Designing an antibody against a putative pterin-4-alpha-carbinolamine dehydratase

The starting design is an antibody Fv, a paired heavy and light variable domain, modelled against a mostly helical face of a putative pterin-4-alpha-carbinolamine dehydratase from Pseudomonadota. All structures and binding effects described here are computed, and none is an experimental finding.

Target sequence: MSEDLASQTCTPCRGGVPPLTPDEAEALLPQAPGWDLVDGATRLERRFSFANFAEALAFVDRVGQLAEEQGHHPEISFGWGHATVSWRTKKIKGLHRNDFIMAVRSGELVG

Starting design: VH: EVQLVQSGAEVKKPGESLKISCKGSGYTFIKNPYHWVRQAPGQRLEWMGSIDELTKKPAYNQKFKDRFVFSLDTSVSTAYLQISSLKAEDTAVYYCARQYRFGLAYWGQGTTVTVSS VL: DIQMTQSPSSVSASVGDRVTITCSASQGINKNVNWYQQKPGKAPKLLIYHASNLQSGVPSRFSGSGSGTDFTLTISSLQPEDFATYYCQYNGILRATFGGGTKLEIK

Backbone model:
């Protein structure tokens, strides 16, 4: 298992692949600072803070561009001064390595 | 309507420096990145790099990371490209462009730089 | 680093012709390709974004297709104003790579 998620790209999630176990997810979590494992380690979530609505919207747009580049998409909510980004792999009803890659890379978009 | 207006043409000697401005106007509440693109006479478009208005961080094409510096002054909606130690090979048109969603939708008119002895 | 190989380097065609220009990426890039038109002495103009979406104000005779590594710009019936140089561009996060260009000339 590579330890440098920031340098990796998403790969297609093959059918029948089991989701990461909670132990596997926790082993990867140190590479994704600021992210929480939620819903019984089936989702990654992080709330980001910004000075105003325009900054939050710009961040959401960056995450959207990254999602389209990588072919793996988040759920996002945002408002004045904040955005919450959620990663999971619906096909396997849990977490895949791709979710951690995207968590790390989307977190880097704030600098 | 978003517009990008670049500073005027420059004629320089090798070894000199210059700074090109790219002033944005028109309403946008989204902090879109500025890109710099070079085109030498008769040549292809070359992406030089970008600067992210959100983080203020530049990203450079490796070819352009030595003598080329991108900066922003957000108080006047202006991006800058500074070129030091000019060489004859720097003779080109320099474009600024602003990303909107998935493309470079807004372009400046270009700044022609001529570097000759 | 993503490289974009564009072909042909030039095309000679007549008004009314159908022209196809191709662009190949060095690795899979999903639909992250844009197309630009550039006339001499002018800035490039965005035509197609995200492989197949027509930019506002661009005539419907322009279309784009492709996914993965192979992409195509098609002009269905050339008009006199379409003689220009065309560029594909890989659209990465805060990064870009242009193809070598295709000069479309009047026959």
């Amino acid at each position: 298992m590579s330890e440098d998620l920031a340098s990796q790209t998403c790969t297609p999630c093959r059918g029948g692949v089991p989701p990461l176990t909670p132990d596997e997810a926790e082993a990867l979590l140190p590479q994704a600072p600021g992210w929480d494992l939620v819903d019984g380690a089936t989702r990654l979530e992080r709330r980001f803070s910004f000075a105003n609505f325009a900054e939050a919207l710009a961040f959401v747009d960056r995450v959207g561009q990254l999602a389209e580049e990588q072919g793996h998409h988040p759920e996002i909510s945002f408002g004045w001064g904040h955005a919450t980004v959620s990663w999971r792999t619906k096909k396997i009803k849990g977490l895949h390595r791709n979710d951690f890659i995207m968590a790390v890379r989307s977190g880097e978009l704030v600098g | 309507e978003v517009q990008l207006v670049q500073s005027g043409a420059e004629v320089k000697k090798p070894g000199e420096s210059l700074k090109i401005s790219c002033k944005g106007s028109g309403y946008t509440f989204i902090k879109n990145p500025y890109h710099w693109v070079r085109q030498a006479p008769g040549q292809r478009l070359e992406w030089m790099g970008s600067i992210d208005e959100l983080t203020k961080k530049p990203a450079y094409n490796q070819k352009f990371k030595d003598r080329f510096v991108f900066s922003l002054d957000t108080s006047v909606s202006t991006a800058y490209l500074q070129i030091s130690s000019l060489k004859a090979e720097d003779t080109a048109v320099y474009y600024c462009a602003r990303q909107y969603r998935f493309g470079l939708a807004y372009w400046g008119q270009g700044t022609t730089v001529t570097v000759s002895s | 680093d993503i490289q974009m190989t564009q072909s042909p380097s030039s095309v000679s065609a007549s008004v009314g012709d159908r022209v196809t220009i191709t662009c190949s990426a060095s690795q899979g890039i999903n639909k992250n390709v844009n197309w630009y038109q550039q006339k001499p002495g002018k800035a490039p103009k965005l035509l197609i974004y995200h492989a197949s979406n027509l930019q506002s104000g661009v005539p419907s005779r322009f279309s784009g297709s492709g996914s993965g590594t192979d992409f195509t710009l098609t002009i269905s019936s050339l008009q006199p104003e379409d003689f220009a140089t065309y560029y594909c561009q890989y659209n990465g996060i805060l990064r870009a790579t242009f193809g070598g260009g295709t000069k479309l000339e009047i026959k």

Antibody residues carry H: for the heavy chain or L: for the light chain, and residues without a prefix belong to the target. Numbering runs sequentially along each chain and follows no antibody scheme.

The antibody lies along a target helix that presents Glu55, Ala58, Arg62, Gln65, Glu68 and Glu69. The heavy chain's first two binding loops, CDR-H1 and CDR-H2, cover the Glu55 end and reach the target's last residues, Val110 and Gly111, while H:Asp52 forms a salt bridge with Arg62. CDR-H3 crosses the middle at Gln65, and the light chain loops gather around Glu68 and Glu69. Each mutant is made from, and compared with, the best design so far, called the baseline.

What happens with H:Gln99→Arg and H:Arg101→Leu, both in CDR-H3? The mutant is predicted to bind worse. In the baseline, H:Gln99 hydrogen-bonds to Gln65, and H:Arg101 lies at the edge of contact with Asp61 and Gln65. The mutant cannot be placed reliably on the target, so its contacts are unknown and neither replacement can be singled out. Both are dropped.

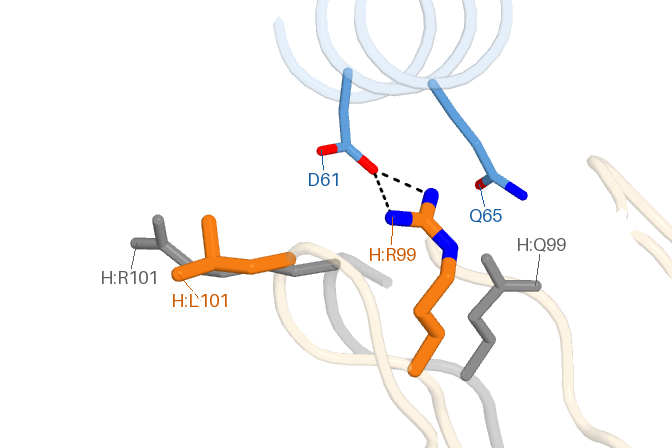
H:Gln99→Arg and H:Arg101→Leu near target Asp61 and Gln65, with old side chains in gray, new ones in orange and target residues in blue. The close-ups each come from a single predicted structure, whose polar contacts are dashed; the text goes by what most predictions agree on, which may be fewer bonds.

How does L:Asn32→Val in CDR-L1 fare? It is predicted to bind far more tightly and becomes the baseline. The asparagine rests against Glu69 and hydrogen-bonds to its backbone, whereas valine keeps only the nonpolar contact. The contacts alone do not explain so large a gain. One possibility is that a small branched side chain suits the carbon stem of the glutamate and costs less to remove from water than an amide does.

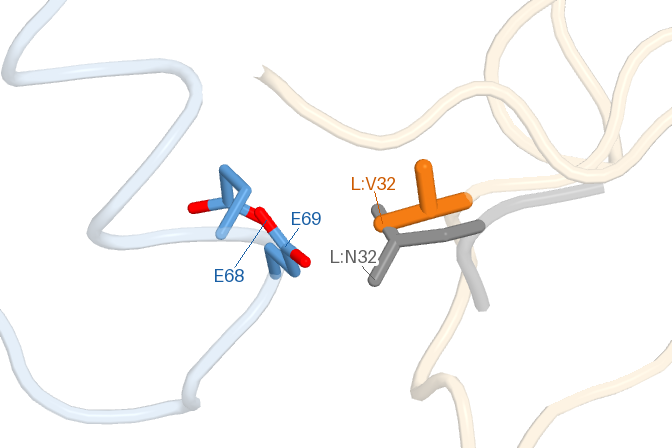
L:Asn32→Val beside target Glu68 and Glu69.

What comes of pairing H:Asn32→Gln in CDR-H1 with H:Leu54→Phe in CDR-H2? This mutant is predicted to bind better, and both replacements are carried forward. H:Asn32 only grazes Arg62, but the longer glutamine reaches Asp61 and forms a hydrogen bond. The phenylalanine keeps leucine's contacts with Glu55, Ala58 and Phe59 and adds Phe50 and Arg62, plausibly because a broad ring covers this partly aromatic patch more fully.

Nearby, H:Lys31 loses contact with Glu55, H:Pro33 with Arg62 and H:Thr55 with Val110. Since the replacements arrive together, this comparison cannot divide the credit between them.

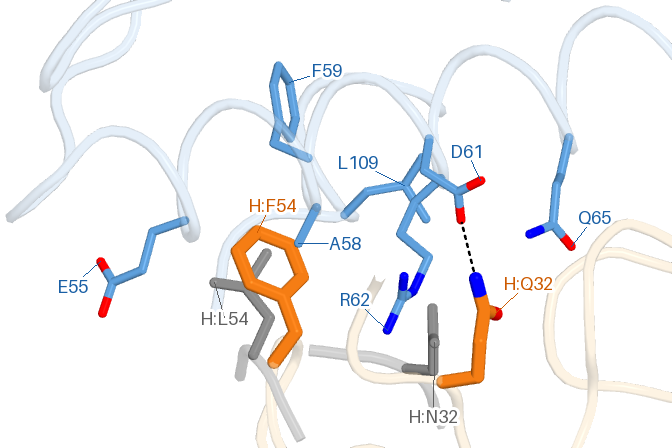
H:Leu54→Phe and H:Asn32→Gln with target Glu55, Ala58, Phe59, Asp61 and Arg62.

What does H:Phe54→Trp do at the same patch? The mutant is predicted to bind more weakly, so phenylalanine stays. Tryptophan still meets Phe50, Glu55, Ala58 and Phe59, and it trades Arg62 for Val110. In the neighbouring loop, however, H:Ile30 leaves Leu57 and the backbone of H:Lys31 loses its hydrogen bond to Arg62. The larger ring may fit only by shifting the residues around it.

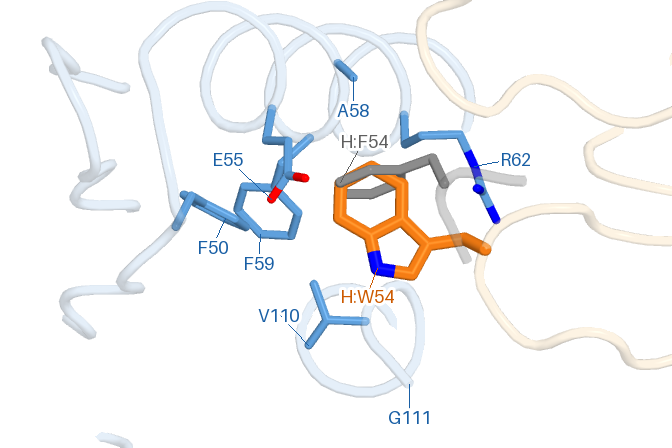
H:Phe54→Trp among target Phe50, Glu55, Ala58, Phe59, Arg62 and Val110.

What is the effect of L:Ile93→Gly in CDR-L3? This design is predicted to bind much worse and is set aside. Isoleucine lies against Arg62 and Gln65 while its backbone hydrogen-bonds to Glu69. Glycine retains only a faint contact with Gln65. Elsewhere, H:Pro33 regains Arg62, but L:His50 no longer nestles against Glu68. Removing the side chain probably leaves a gap and loosens the loop, which would explain how a backbone bond can vanish after a side-chain change.

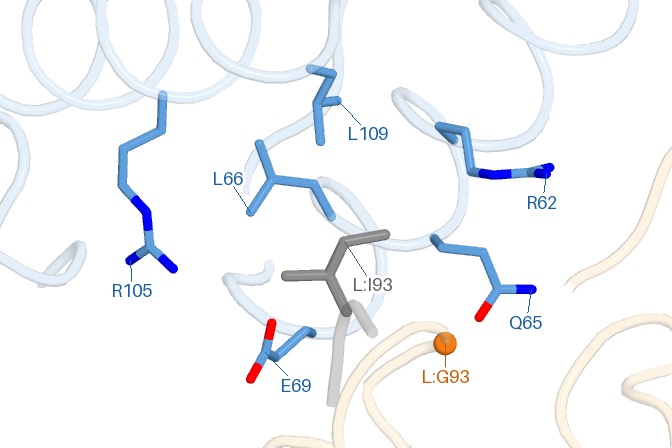
L:Ile93→Gly near target Arg62, Gln65, Leu66, Glu69 and Leu109.

How do L:Ile29→Val and L:Asn30→Tyr act together in CDR-L1? The pair is predicted to bind worse, and neither is kept. At L:29, both side chains merely brush Glu69. At L:30, asparagine's hydrogen bond to the Glu69 backbone gives way to a tyrosine lying across Glu68, Gly71 and His73, where the helix runs into a loop. L:His50 also loses its close fit against Glu68. The added surface may not repay these losses, though the valine could contribute to the result too.

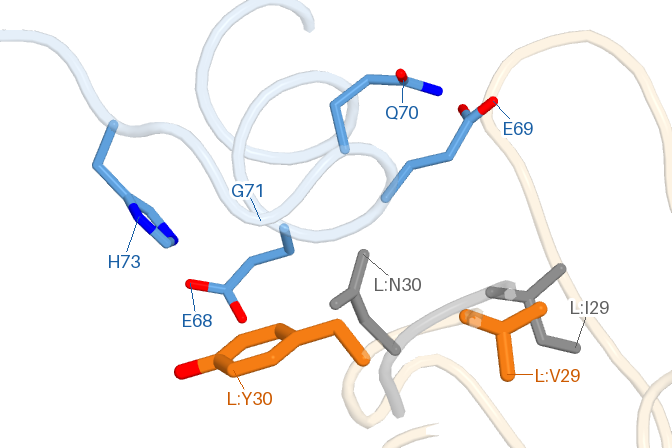
L:Asn30→Tyr and L:Ile29→Val by target Glu68, Glu69, Gly71 and His73.

What follows from L:Tyr90→Arg in CDR-L3? The mutant is predicted to bind more weakly, and tyrosine is retained. The tyrosine's hydrogen bond to Glu69 becomes a salt bridge, with no other contact change to explain the decline. Opposite charges attract, but both must shed water to meet. A rigid tyrosine may serve this glutamate at lower cost than a flexible, charged side chain.

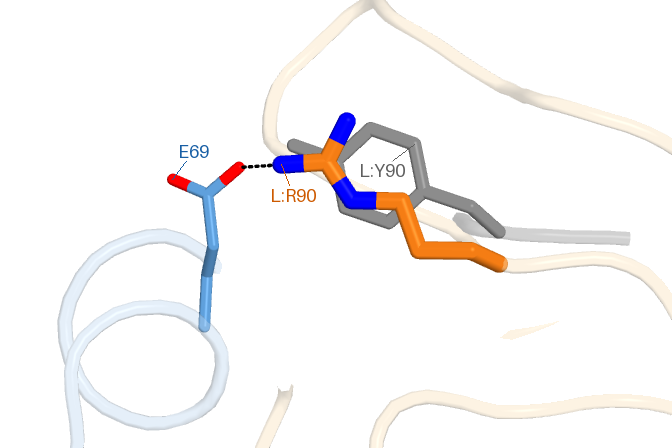
L:Tyr90→Arg facing target Glu69.

Back in CDR-H3, what does H:Gln99→Phe do alone? It is predicted to bind far worse and is discarded. The ring touches Gln65 but cannot reproduce the glutamine's hydrogen bond. The changes also spread: H:Ile30 loses Leu57, H:Phe54 loses Glu55 and H:Lys31 loses its backbone bond to Arg62, although H:Thr55 regains Val110. This suggests that the middle of the site suits a neutral polar partner, and that a bulky ring there disturbs how the heavy chain sits.

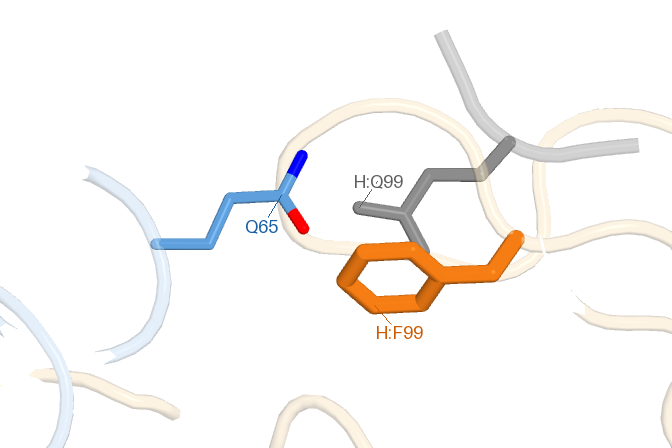
H:Gln99→Phe next to target Gln65.

How does the design respond to L:His50→Val in CDR-L2? It is predicted to bind worse, leaving the baseline unchanged. Histidine both leans on Glu68 and hydrogen-bonds to it, while the shorter, nonpolar valine scarcely reaches it. Losing both interactions is the likely cause. Valine helps at L:32, where it stays in contact with a glutamate, but that benefit does not transfer here.

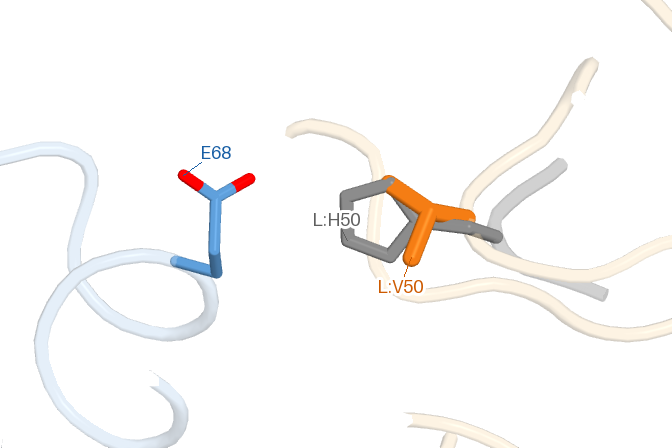
L:His50→Val opposite target Glu68.

What happens with L:Tyr90→Lys? This mutant is predicted to bind more weakly and is not kept. In place of tyrosine's hydrogen bond, lysine lies along Glu69 and forms a salt bridge with it. L:Gln27 gains a hydrogen bond to Thr9, but the backbone of L:Ile93 loses its bond to Glu69. Taken with the arginine result, this suggests that a positive charge is a poor substitute for tyrosine here, even when the salt bridge forms.

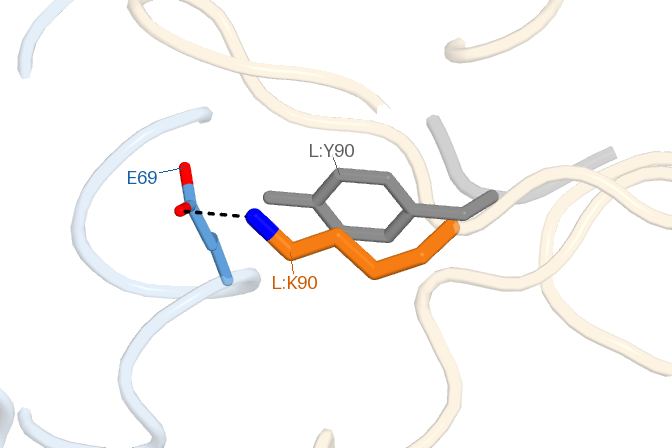
L:Tyr90→Lys facing target Glu69.

What does H:Asp52→Asn change in CDR-H2? The mutant is predicted to bind more tightly and takes over as the baseline. The salt bridge with Arg62 disappears, and the asparagine hydrogen-bonds to the backbone of Leu109 near the target's C-terminus. Asparagine has nearly the shape of aspartate, but its amide can donate a hydrogen bond to a backbone carbonyl, which a charged carboxylate cannot.

The surroundings rearrange as well. H:Pro33 meets Arg62, H:Thr55 meets Val110, and H:Arg101 forms a salt bridge with Asp61. In exchange, H:Lys31 loses its backbone bond to Arg62, H:Phe54 leaves Glu55 and L:Ile93 leaves Arg62. The gain may come from this whole adjustment as much as from the new bond.

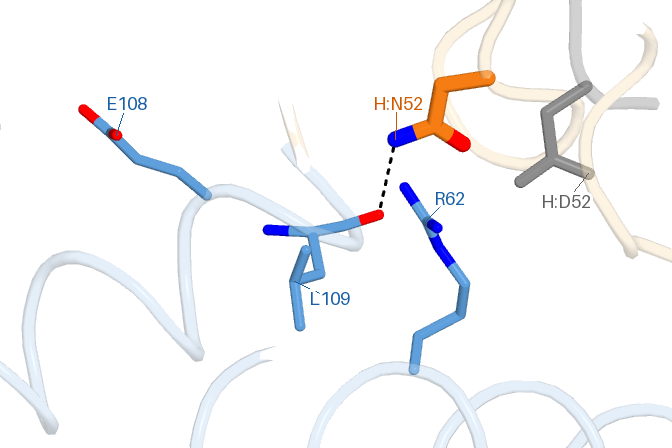
H:Asp52→Asn with target Arg62, Glu108 and Leu109.

In this setting, what does the reversal H:Phe54→Leu do? It is predicted to bind much more weakly, so the ring stays. Phenylalanine now sits among Phe50, Ala58, Phe59 and Val110, whereas leucine meets only Glu55. The bond from H:Asn52 to Leu109, the bridge from H:Arg101 to Asp61 and a bond from L:Asn30 to the Glu68 backbone all go. H:Gln32 regains its bond to Asp61 and L:Ile93 returns to Arg62, evidently without making up the loss.

This mutant isolates H:54 and shows that phenylalanine matters in the present baseline. With the tryptophan result, it suggests a pocket that leucine underfills and a double ring crowds.

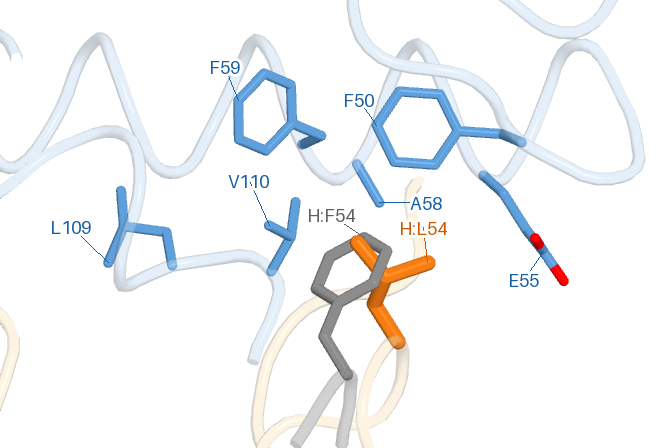
H:Phe54→Leu among target Phe50, Glu55, Ala58, Phe59 and Val110.

How does L:Ile93→Tyr fare? The design is predicted to bind far worse, and isoleucine remains. In this baseline, isoleucine fits among Gln65, Leu66, Glu69 and Leu109. Tyrosine preserves the backbone hydrogen bond to Glu69, but its side chain lies only against Leu66. Since both glycine and tyrosine do badly, the spot appears to need a medium-sized, branched shape that fills the space between the target's helices.

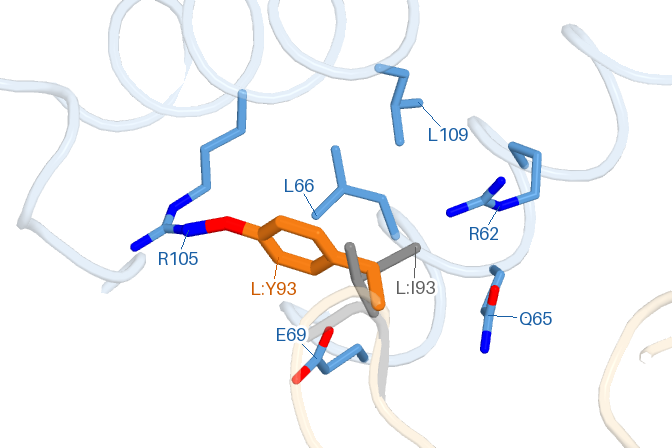
L:Ile93→Tyr near target Gln65, Leu66, Glu69 and Leu109.

What results from L:Tyr90→His together with L:Asn91→Tyr in CDR-L3? This combination is predicted to bind worse and is dropped. Histidine makes no lasting contact with the target, so the hydrogen bond from L:90 to Glu69 is lost. At L:91, a backbone hydrogen bond to Gln65 gives way to contact through the tyrosine ring. H:Phe102 gains Gly64 and L:Ile93 gains Arg62. Trading hydrogen bonds for surface contact may be the problem, but the share of each replacement is unknown.

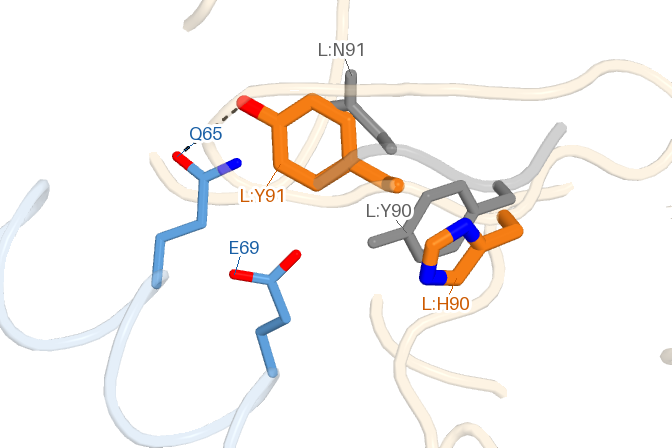
L:Asn91→Tyr and L:Tyr90→His with target Gln65 and Glu69.

Returning to CDR-H2, what does H:Asn52→Pro do? The mutant is predicted to bind far more weakly and is not carried forward. Proline has no hydrogen-bond donor, and it rests against Arg62 instead of bonding to the Leu109 backbone. H:Pro33 loses Arg62, H:Phe54 loses Val110 and H:Arg101 loses its bridge to Asp61. Fresh contacts from H:Ile30 and H:Gln32 to Asp61, and from L:Ile93 to Arg62, suggest a shifted fit that holds the target's C-terminal end less well.

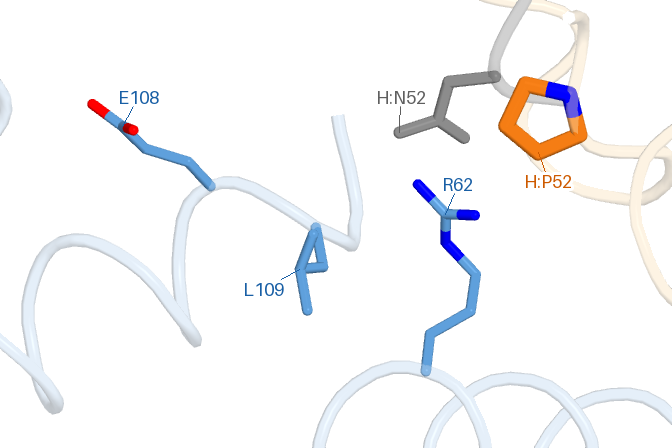
H:Asn52→Pro with target Arg62, Glu108 and Leu109.

And what does H:Asn52→Leu do? It is predicted to bind much worse, so asparagine stays. Leucine also settles against Arg62 and gives up the bond to Leu109. H:Pro33 loses Arg62, and H:Phe54 loses Phe50 and Val110, while H:Ile30 gains Asp61 and H:Gln32 bonds to Asp61 and Gln65. Leucine is close to asparagine in size and lacks proline's backbone constraint, so the missing amide is the likeliest common cause. Aspartate's poorer showing fits the same need for a donor.

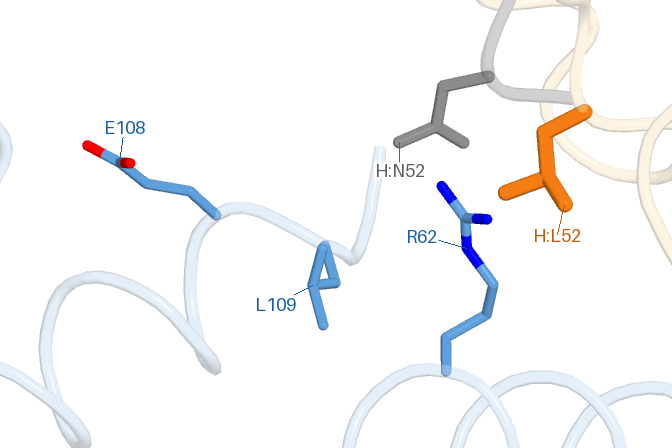
H:Asn52→Leu with target Arg62, Glu108 and Leu109.

What is the effect of H:Ile30→Lys in CDR-H1? The mutant is predicted to bind about as well as the baseline, which keeps its isoleucine. Either side chain only skims Ala58, and a regained hydrogen bond from H:Gln32 to Asp61 brings no clear benefit. The position now appears to lie on the rim, where a nonpolar and a charged side chain can serve equally.

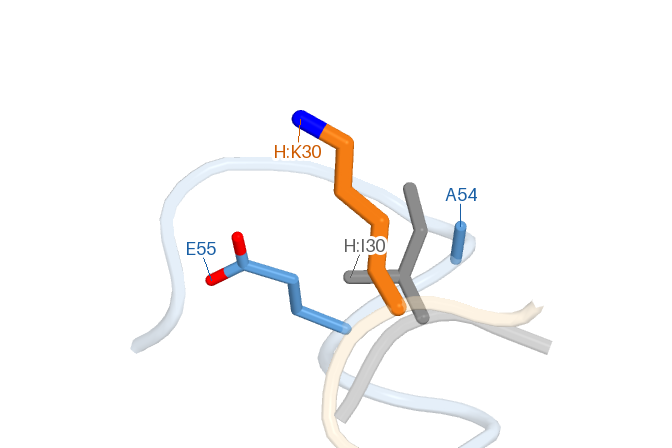
H:Ile30→Lys near target Ala54 and Glu55.

What comes of H:Gln32→Tyr with H:Pro33→Val in the same loop? The pair is predicted to bind far worse, and both are discarded. Little changes locally: glutamine lightly touches Ala58, Asp61 and Arg62, tyrosine lightly touches Asp61 and Arg62, and valine lies against Arg62 as proline does. In CDR-H2, however, H:Asn52 loses its bond to Leu109, and H:Phe54 gives up Phe59 and Val110 while gaining Glu55. The added bulk, the loss of proline's rigidity or both may unseat that neighbouring loop.

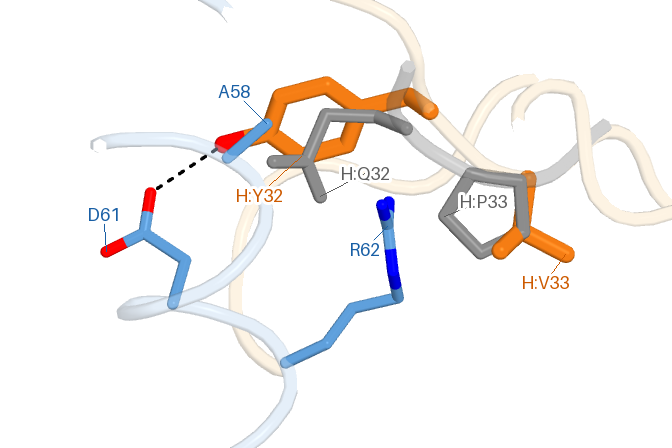
H:Gln32→Tyr and H:Pro33→Val beside target Ala58, Asp61 and Arg62.

The best design overall carries L:Asn32→Val, H:Asn32→Gln, H:Leu54→Phe and H:Asp52→Asn. It is predicted to bind far better than the starting design, although its modelled interface is only moderately certain.

Final design: VH: EVQLVQSGAEVKKPGESLKISCKGSGYTFIKQPYHWVRQAPGQRLEWMGSINEFTKKPAYNQKFKDRFVFSLDTSVSTAYLQISSLKAEDTAVYYCARQYRFGLAYWGQGTTVTVSS VL: DIQMTQSPSSVSASVGDRVTITCSASQGINKVVNWYQQKPGKAPKLLIYHASNLQSGVPSRFSGSGSGTDFTLTISSLQPEDFATYYCQYNGILRATFGGGTKLEIK

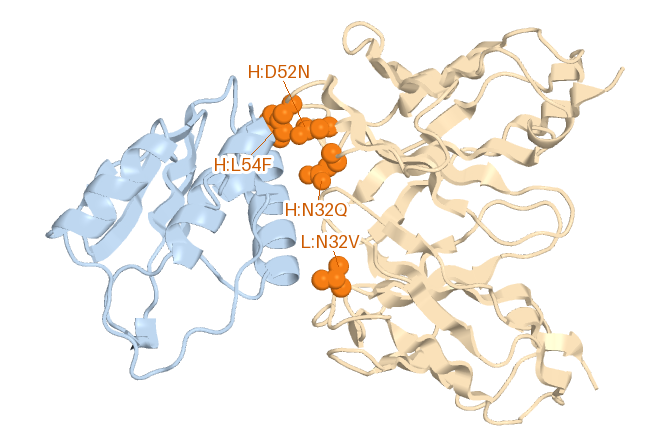
The whole final complex, with the target in pale blue, the antibody in pale orange and the side chains that differ from the start as orange spheres.

For this target, the predictions favor well-fitted nonpolar side chains in two places. One is phenylalanine at H:54, against Phe50, Ala58, Phe59 and Val110. The other is isoleucine at L:93, against Gln65, Leu66, Glu69 and Leu109. At both positions, the smaller and larger alternatives tried are predicted to bind worse. A compact valine at L:32 is also favored beside Glu69.

Around these, the predictions favor mostly neutral hydrogen-bonding groups: asparagine at H:52 for the Leu109 backbone, glutamine at H:99 for Gln65, histidine at L:50 for Glu68 and tyrosine at L:90 for Glu69. L:Asn30, L:Asn91, H:Gln32, H:Pro33 and H:Arg101 are reasonable to keep, though they were changed only in pairs, while H:30 tolerates lysine.

The predictions argue against a positive charge at L:90, a charged aspartate or a nonpolar residue at H:52, and a bulky ring at H:99. Although this face is rich in charged residues, a salt bridge alone does not make a design better in these models. They favor side chains that fit their own spot and leave the neighbouring loops seated on the target.